The starting design is a 71-residue minibinder that lays two helices against its target, 2-C-methyl-D-erythritol 4-phosphate cytidylyltransferase from Lachnospiraceae. All structures and binding effects described here are computed, not measured.

Target sequence: MYEGRKVYAIVLAAGSGRRMHSKQKKQFMEILGKPLFAWSAEKFDRHPSVDGIIITTSEEDIPYMKSLTGPLSKLCAIIPGGKERYNSVYNGLAEIRSIEHIDTDSASSENDPIVLIHDCARPMLTDPIIDDSIRYAAKYHATAIGMPVKDTIKILDEDHFVKSTPERSSVWLMETPQSFDFSLIYNAYRKLIDQEKAGRLMIPVTDDAMVVESYTGTRVRIVAGSYENIKITTPEDIKIAELYLSR

Starting sequence: SREELRARARELRDAQEAAQGRVNEVMDEVEEAKEEGPSEELERLKEEARQIIKALQEMGLALSRVLNALQ

Backbone model:
């Protein structure tokens, strides 16, 4: 609960993990004896302001996920993800709507929930990141965790010559959580799904901030996170995560 | 030595965490100052944010080098 508003976390745990080159699915691979998804799910569960957790995972994995999540006292549901990341997010948002009995056609109320959308592949989530995600989403309505690029970036032309060099302080790497007023993000995703069903989806949807940018008049506010808040995508990333999490 | 590298990593991680919190506070103050219109305070806050962002980038590079040397 934050300033009279419920706080929900959607933990996305349905990835195939093809780049891991492992028989075990990425969300279940262990870091220091704990499944990847559980690192961040437990951070949300222990956080005093978080009221509920939704985990999305592959339908076939729901029984196994249930067996691993008994300790999560704030877990509201384990639900199937969809074909794409944005389908999984929409399923999580629809679940929150159902739990809270929210009418989608209503104007935003003063008790509109806050939603944090998080990739389970980012296990280095911290309480300060959750704190900032909640308080700045409450103030700015749409936020995303990120960090400025550390290295010089080049924009190339089609022939692989340098076209320009943007200022590094203006270029940010996106992380999660990405955090929103529930009514804002749900309605933005509704429009996205309607366009997909109509065969009119013309953009490659890569994160939740992009959905807000594309379907609303609300600007997304960047909130600084951590360079340690990496996404685990390769076996080498597991070793790095062990260093960060063993401190 | 490896002990020196680990101590340096801890130092950099602590400094990064403090700077991450501070830059978010300063960026929030920039938004509030913008609502009052152009001012010397607004420009001072913008410069402070730029300096903290630069420090974060420098610490991130330094930490990457230390962690790579530990592997």
């Amino acid at each position: 609960m934050y300033e009279g508003r419920k706080v929900y976390a959607i933990v996305l745990a349905a990835g195939s993990g093809r780049r891991m080159h492992s028989k075990q699915k990425k969300q279940f691979m262990e870091i220091l004896g704990k499944p990847l998804f559980a690192w961040s799910a437990e951070k949300f569960d222990r956080h005093p302001s978080v009221d509920g957790i939704i985990i999305t995972t592959s339908e076939e994995d729901i029984p196994y996920m249930k067996s691993l999540t008994g300790p999560l006292s704030k877990l509201c549901a384990i639900i199937p993800g969809g074909k794409e990341r944005y389908n999984s997010v929409y399923n999580g948002l629809a679940e929150i709507r159902s739990i809270e009995h929210i009418d989608t056609d209503s104007a935003s109320s003063e008790n509109d929930p806050i939603v944090l959308i998080h990739d389970c592949a980012r296990p280095m989530l911290t309480d300060p990141i959750i704190d900032d995600s909640i308080r700045y989403a409450a103030k700015y309505h749409a936020t995303a965790i990120g960090m400025p690029v550390k290295d010089t970036i080049k924009i190339l032309d089609e022939d692989h010559f340098v076209k320009s060099t943007p200022e590094r302080s203006s270029v940010w790497l996106m992380e999660t959580p990405q955090s929103f007023d529930f009514s804002l993000i749900y309605n933005a995703y509704r429009k996205l799904i309607d366009q997909e069903k109509a065969g009119r989806l013309m953009i490659p949807v890569t994160d939740d901030a992009m959905v807000v940018e594309s379907y609303t008049g609300t600007r997304v506010r960047i909130v600084a996170g951590s360079y340690e808040n990496i996404k685990i995508t390769t076996p080498e990333d597991i070793k790095i995560a062990e260093l960060y999490l063993s401190r | 030595s490896r002990e020196e590298l680990r101590a340096r990593a801890r130092e950099l991680r602590d400094a990064q965490e403090a700077a991450q919190g501070r830059v978010n506070e300063v960026m929030d103050e920039v938004e509030e100052a913008k609502e009052e219109g152009p001012s010397e305070e607004l420009e001072r806050l913008k410069e402070e944010a730029r300096q903290i962002i630069k420090a974060l980038q420098e610490m991130g590079l330094a930490l990457s080098r230390v962690l790579n040397a530990l592997q």

On the binder's first helix, Arg13 pairs with target Glu228, Asn24 hydrogen-bonds to target Asp132 and the Ala224 backbone, and Asp28 and Glu32 pair with target Lys139. The second helix runs past target Met147, Pro148 and Lys150 to Tyr244. Throughout, residues numbered above 71 are the target's, and mutations are in the binder. Each candidate is made from the best design so far, the parent sequence, and compared with it.

Carrying N24Y and M27L, the binder forms a predicted interaction far weaker than that of the parent sequence. No reliable pose emerges, so the new contacts are unknown. Tyrosine may be too large for the site Asn24 fills between target Asp132, Tyr136 and Ala224.

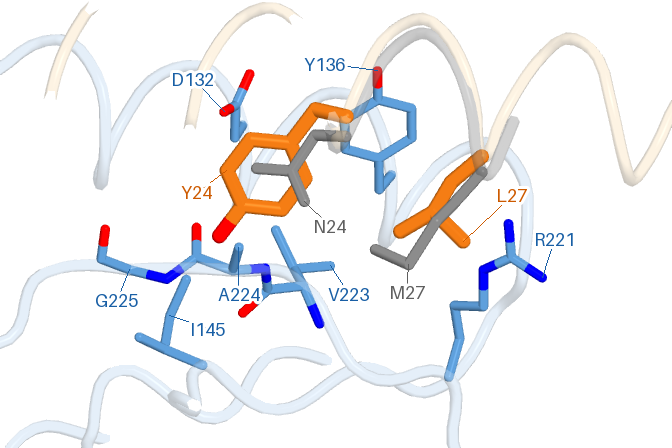
N24Y and M27L, overlaid on the parent's pose near target Asp132, Tyr136 and Arg221, with old side chains gray, new ones orange and target residues blue. Here and below, any dashes link polar atoms that lie close in one sampled model; some don't hold up in repeat predictions, and the text doesn't count them.

What L63F and S64D produce is tighter predicted binding. On the second helix, Leu63 only grazes target Glu228, whereas Phe63 rests against Tyr244. Asp64 turns serine's hydrogen bond with target Lys150 into a salt bridge. Either aromatic packing or charge pairing could account for the gain, and both mutations are kept.

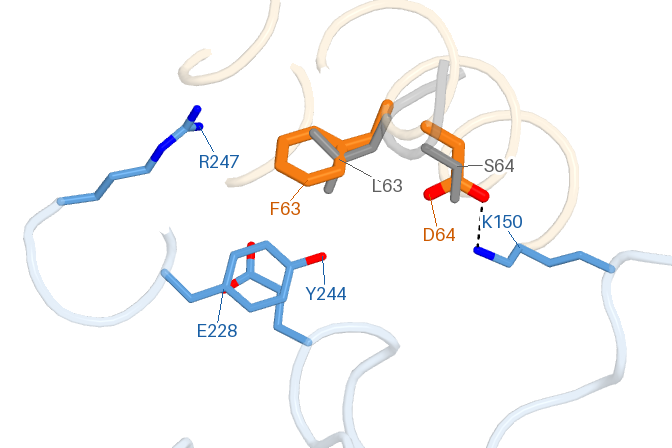
L63F and S64D beside target Lys150, Glu228 and Tyr244.

The R13K, M27A, L56A, L61N variant is expected to bind far less tightly than the parent sequence. Lys13 still pairs with target Glu228 but loses arginine's hydrogen bond to the Tyr244 backbone, and Ala56 no longer reaches Met147. These losses are plausible causes, since positions 27 and 61 retain their contacts.

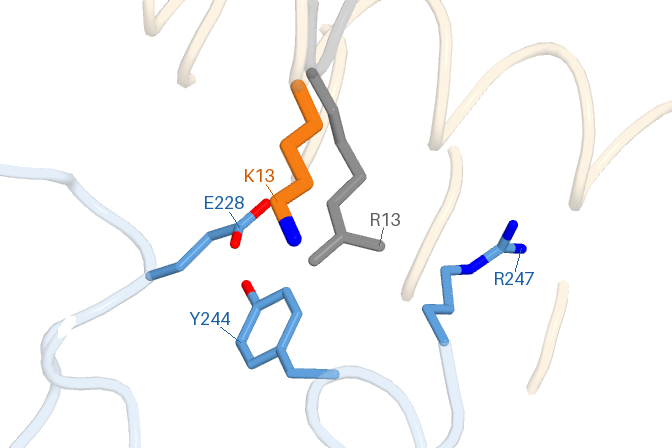
R13K beside target Glu228, Tyr244 and Arg247.

With Q20Y, N24Y and M27Y, the modelled interaction is far weaker, and the binder cannot be placed with confidence. In the parent, Gln20 and Asn24 hydrogen-bond to the target backbone at Gly225 and Ala224. A row of bulky rings probably crowds this close approach.

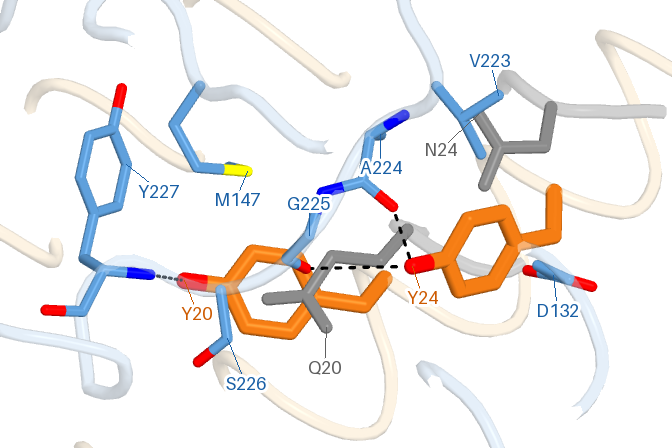
N24Y and Q20Y near target Asp132, Ala224 and Gly225.

R13F, Q16N, N24S and E32A together produce much weaker predicted binding, with no dependable pose. Gln16 has little contact to lose, but phenylalanine and alanine cannot form the salt bridges to target Glu228 and Lys139, and serine may be too short to replace Asn24.

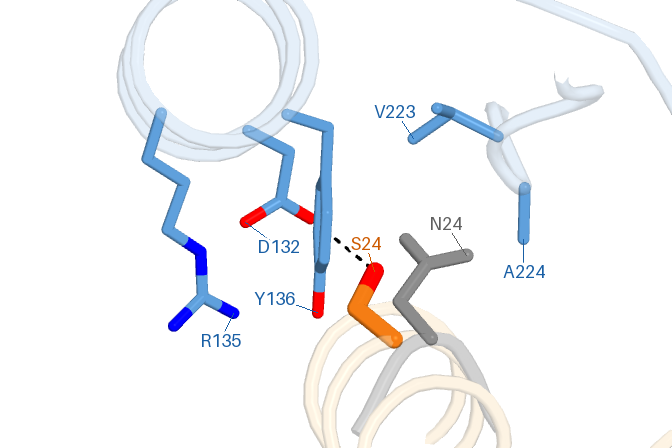
N24S near target Asp132, Tyr136 and Ala224.

The R13F, Q57M, G60N candidate is expected to bind far less tightly. Asn60 adds a hydrogen bond to target Lys150, but Phe13 forfeits the Glu228 salt bridge and the bond to the Tyr244 backbone, while Met57 loses glutamine's bond to the Val149 backbone. Their remaining packing apparently cannot replace these polar links.

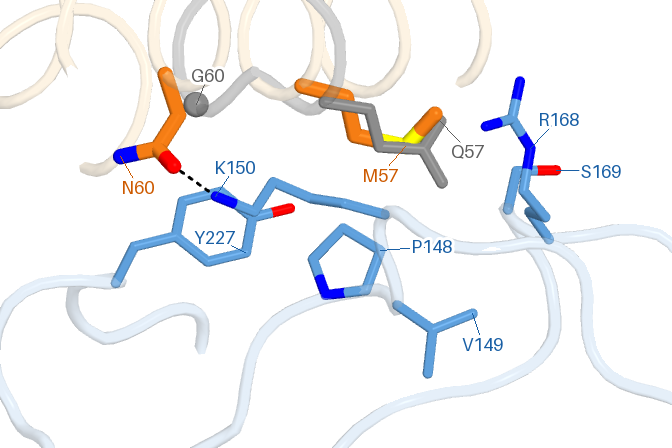
Q57M and G60N beside target Pro148, Val149, Lys150 and Tyr227.

Carrying E31F, K46E, A49L and L67I, the binder forms a stronger predicted interaction than the parent sequence does. Phe31 gives up a salt bridge to target Arg221 and lies against both that residue and Tyr140, which suggests that this patch suits a ring. Ile67 keeps target Tyr244 but leaves Leu243, and positions 46 and 49 make no lasting contact. No single mutation can be credited, and all four carry forward.

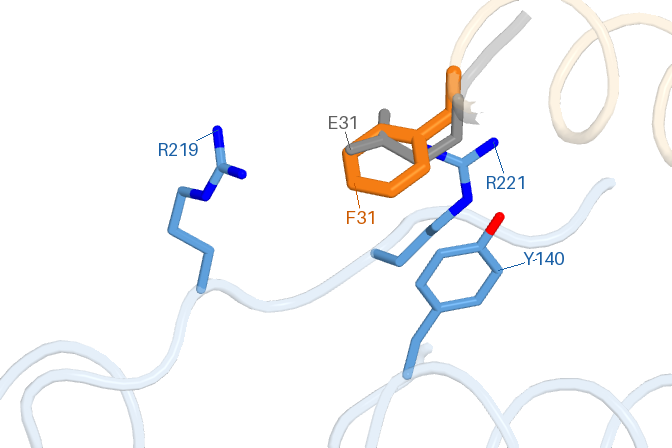
E31F beside target Tyr140, Arg219 and Arg221.

What R13E, D28L and E32D produce is weaker computed binding. Glu13 pairs with target Arg247 but now faces the like charge of Glu228. Leu28 stays in contact yet loses aspartate's salt bridge to Lys139 and hydrogen bond to Tyr140. Asp32 preserves its Lys139 pairing, making it the least likely cause.

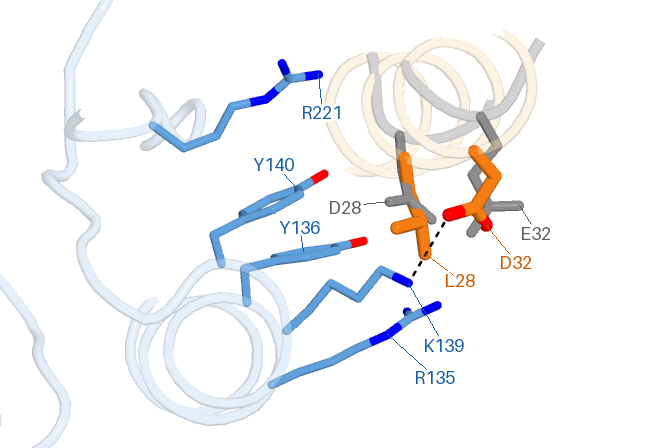
D28L and E32D beside target Tyr136, Lys139 and Tyr140.

The Q16M, Q20K, V30I variant is predicted to bind more tightly than the parent sequence. Lys20 exchanges glutamine's hydrogen bond to the target's Gly225 backbone for a salt bridge with Asp132. This is the likeliest benefit, though it is not isolated: position 16 still only brushes Tyr227, and position 30 has no steady partner. All three mutations join the parent sequence.

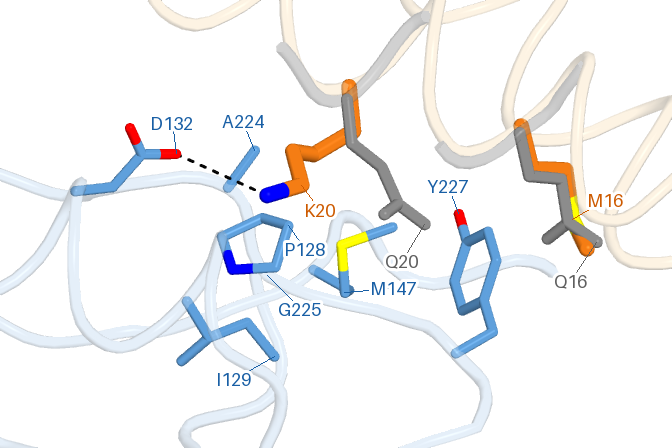
Q20K and Q16M near target Asp132, Gly225 and Tyr227.

With E32R, Q57V, G60A and D64S, the modelled interaction is weaker. Arg32 puts a positive charge beside target Lys139, Ser64 loses the Lys150 salt bridge, and Val57 lacks the hydrogen bond to Val149. New packing between Ala60 and Tyr227 seems insufficient compensation.

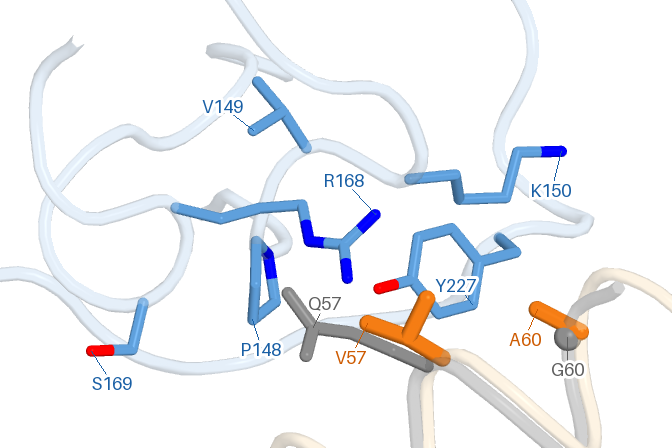
Q57V and G60A beside target Val149, Lys150 and Tyr227.

R2E, K20S, N24Q and L56W produce weaker predicted binding. Position 2 is peripheral. Trp56 extends leucine's contacts to target Pro148, Trp172 and Ala224, but Ser20 and Gln24 both let go of Asp132. Broader hydrophobic contact apparently does not make up for leaving that carboxylate.

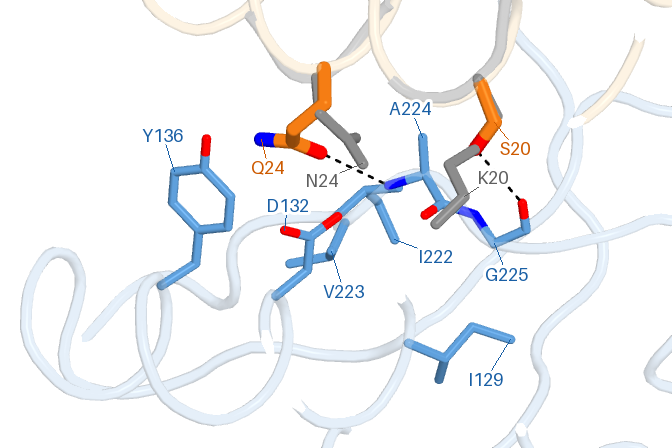
N24Q and K20S beside target Asp132, Ala224 and Gly225.

The K20S, L56Y, F63L, D64E candidate is expected to bind less tightly. Ser20 and Tyr56 hydrogen-bond to the target backbone, and Leu63 keeps phenylalanine's partners. However, the salt bridges to target Asp132 and Lys150 disappear, which may explain the decline. Glu64 has aspartate's charge yet scarcely meets Lys150, so side-chain length seems to matter.

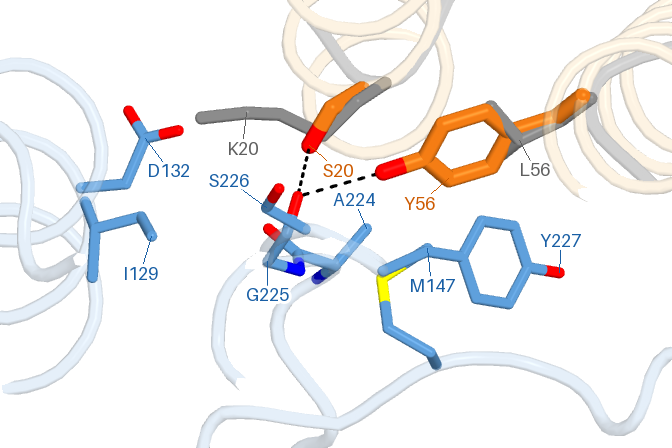
K20S and L56Y near target Asp132, Met147, Gly225 and Tyr227.

Carrying L56P and Q57L, the binder forms a far weaker predicted interaction. Pro56 all but withdraws from target Met147 and Tyr227, while Leu57 trades Pro148 and the Val149 hydrogen bond for contact with Lys150. Proline lacks a backbone amide hydrogen and may also destabilize the second helix.

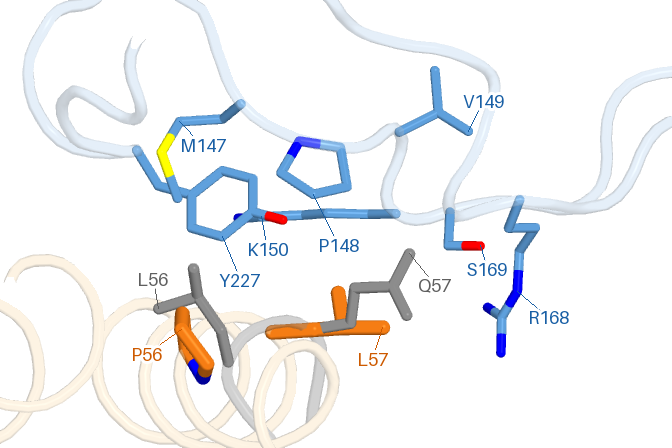
Q57L and L56P beside target Met147, Pro148 and Val149.

What E17F, N24E and E32F produce is weaker modelled binding. Phe17 settles against target Pro128, and Glu24 gains a salt bridge to Arg221. These gains appear to be outweighed: Glu24 loses asparagine's hydrogen bond to Asp132, and Phe32 touches Lys139 without pairing with its charge.

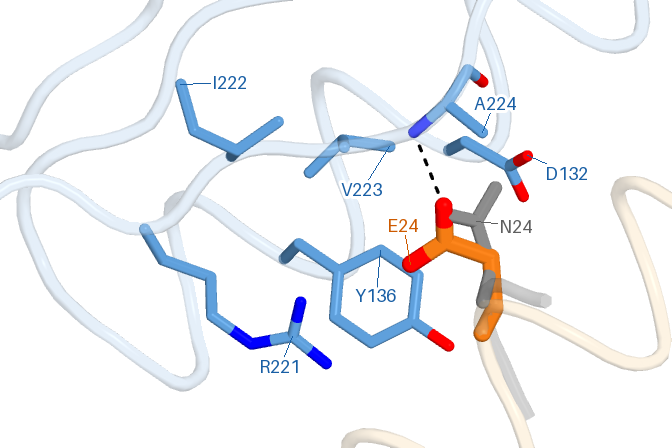
N24E beside target Asp132, Arg221 and Ala224.

The R22M, N24E, M27F variant is predicted to bind far less tightly. Position 22 stays out of the interface. Glu24 again pairs with target Arg221, but now Lys20 also loses Asp132, and Phe27 gives up methionine's contact with Ile222 and its backbone hydrogen bond to Arg221. The combination probably unsettles this whole polar network.

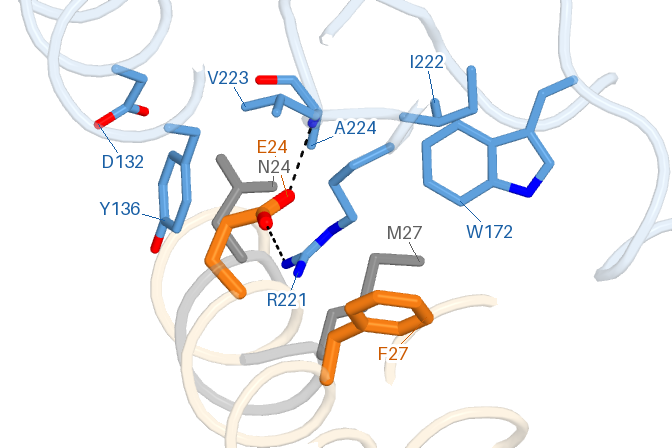
N24E and M27F near target Asp132, Arg221 and Ile222.

With K20L, V23Q and D28Y, the computed interaction is far weaker. Gln23 touches target Ala224 as valine does, but Leu20 and Tyr28 offer only packing in place of salt bridges to Asp132 and Lys139. Binder Glu32 loses its Lys139 pairing too, so lost charge complementarity is a likely cause.

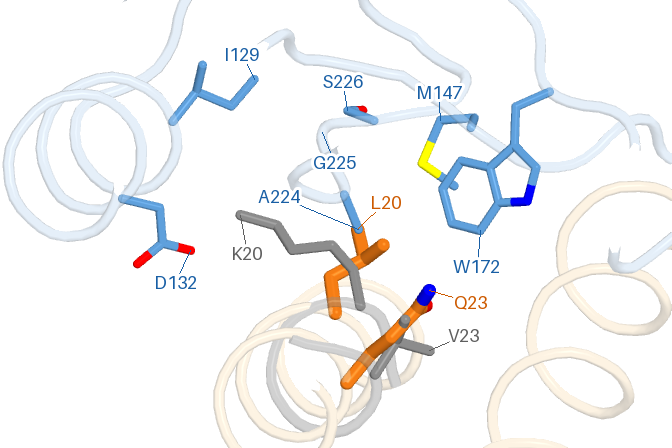
K20L and V23Q beside target Asp132, Met147 and Ala224.

V23L, M27F and Q57D produce much weaker predicted binding. Leu23 and Phe27 meet target Trp172 instead of Ala224 and Ile222. Asp57 pairs with Arg168, abandoning Pro148 and the Val149 backbone. The new partners seem to be poor substitutes, although the contacts do not reveal which exchange costs most.

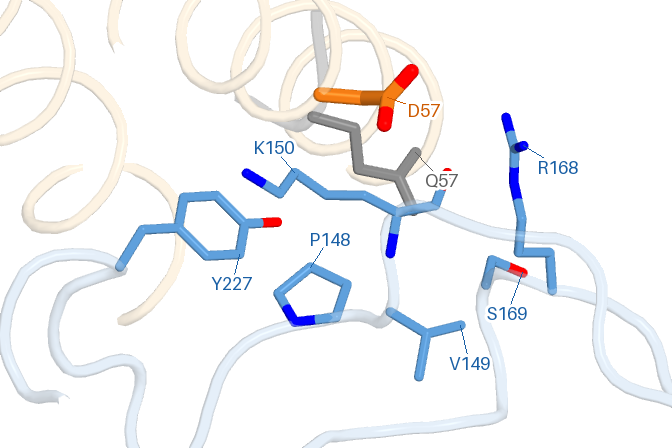
Q57D near target Pro148, Val149 and Arg168.

The best design overall carries Q16M, Q20K, V30I, E31F, K46E, A49L, L63F, S64D and L67I. It has a confidently modelled interface and is predicted to bind far more tightly than the starting design.

Final sequence: SREELRARARELRDAMEAAKGRVNEVMDEIFEAKEEGPSEELERLEEELRQIIKALQEMGLAFDRVINALQ

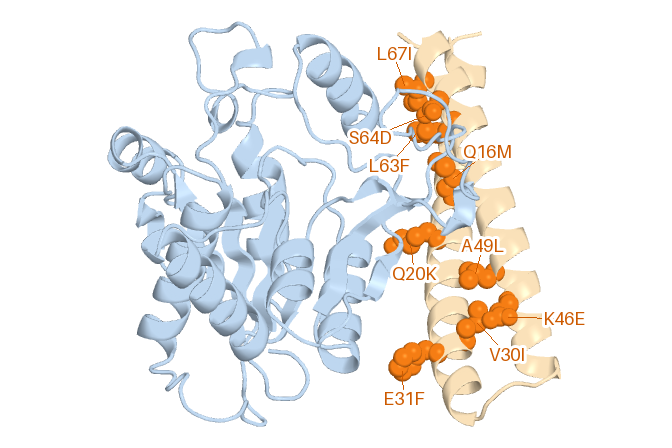
The final complex, with the target pale blue, the binder pale orange and side chains that differ from the start as orange spheres.

Against this target, the predictions favor a binder that matches the surface charges: Arg13 for target Glu228, Lys20 for Asp132, Asp28 and Glu32 for Lys139, and Asp64 for Lys150. They also favor amides that reach the target backbone, with Asn24 bridging Ala224 and the Asp132 side chain, and Gln57 holding Val149. Nonpolar packing comes from modestly sized binder residues, namely Val23, Met27, Ile53, Leu56 and Ile67, and from the rings of Phe31 and Phe63 against target Tyr140 and Tyr244.

Because every candidate combines mutations, these individual preferences are inferences. Taken together, the predictions argue against replacing Asn24 or Gln57, placing aromatic rings at position 27, putting alanine or proline at position 56, and setting like charges against target Glu228 or Lys139. They favor added packing where it leaves the links to target Asp132, Lys139 and Lys150 intact.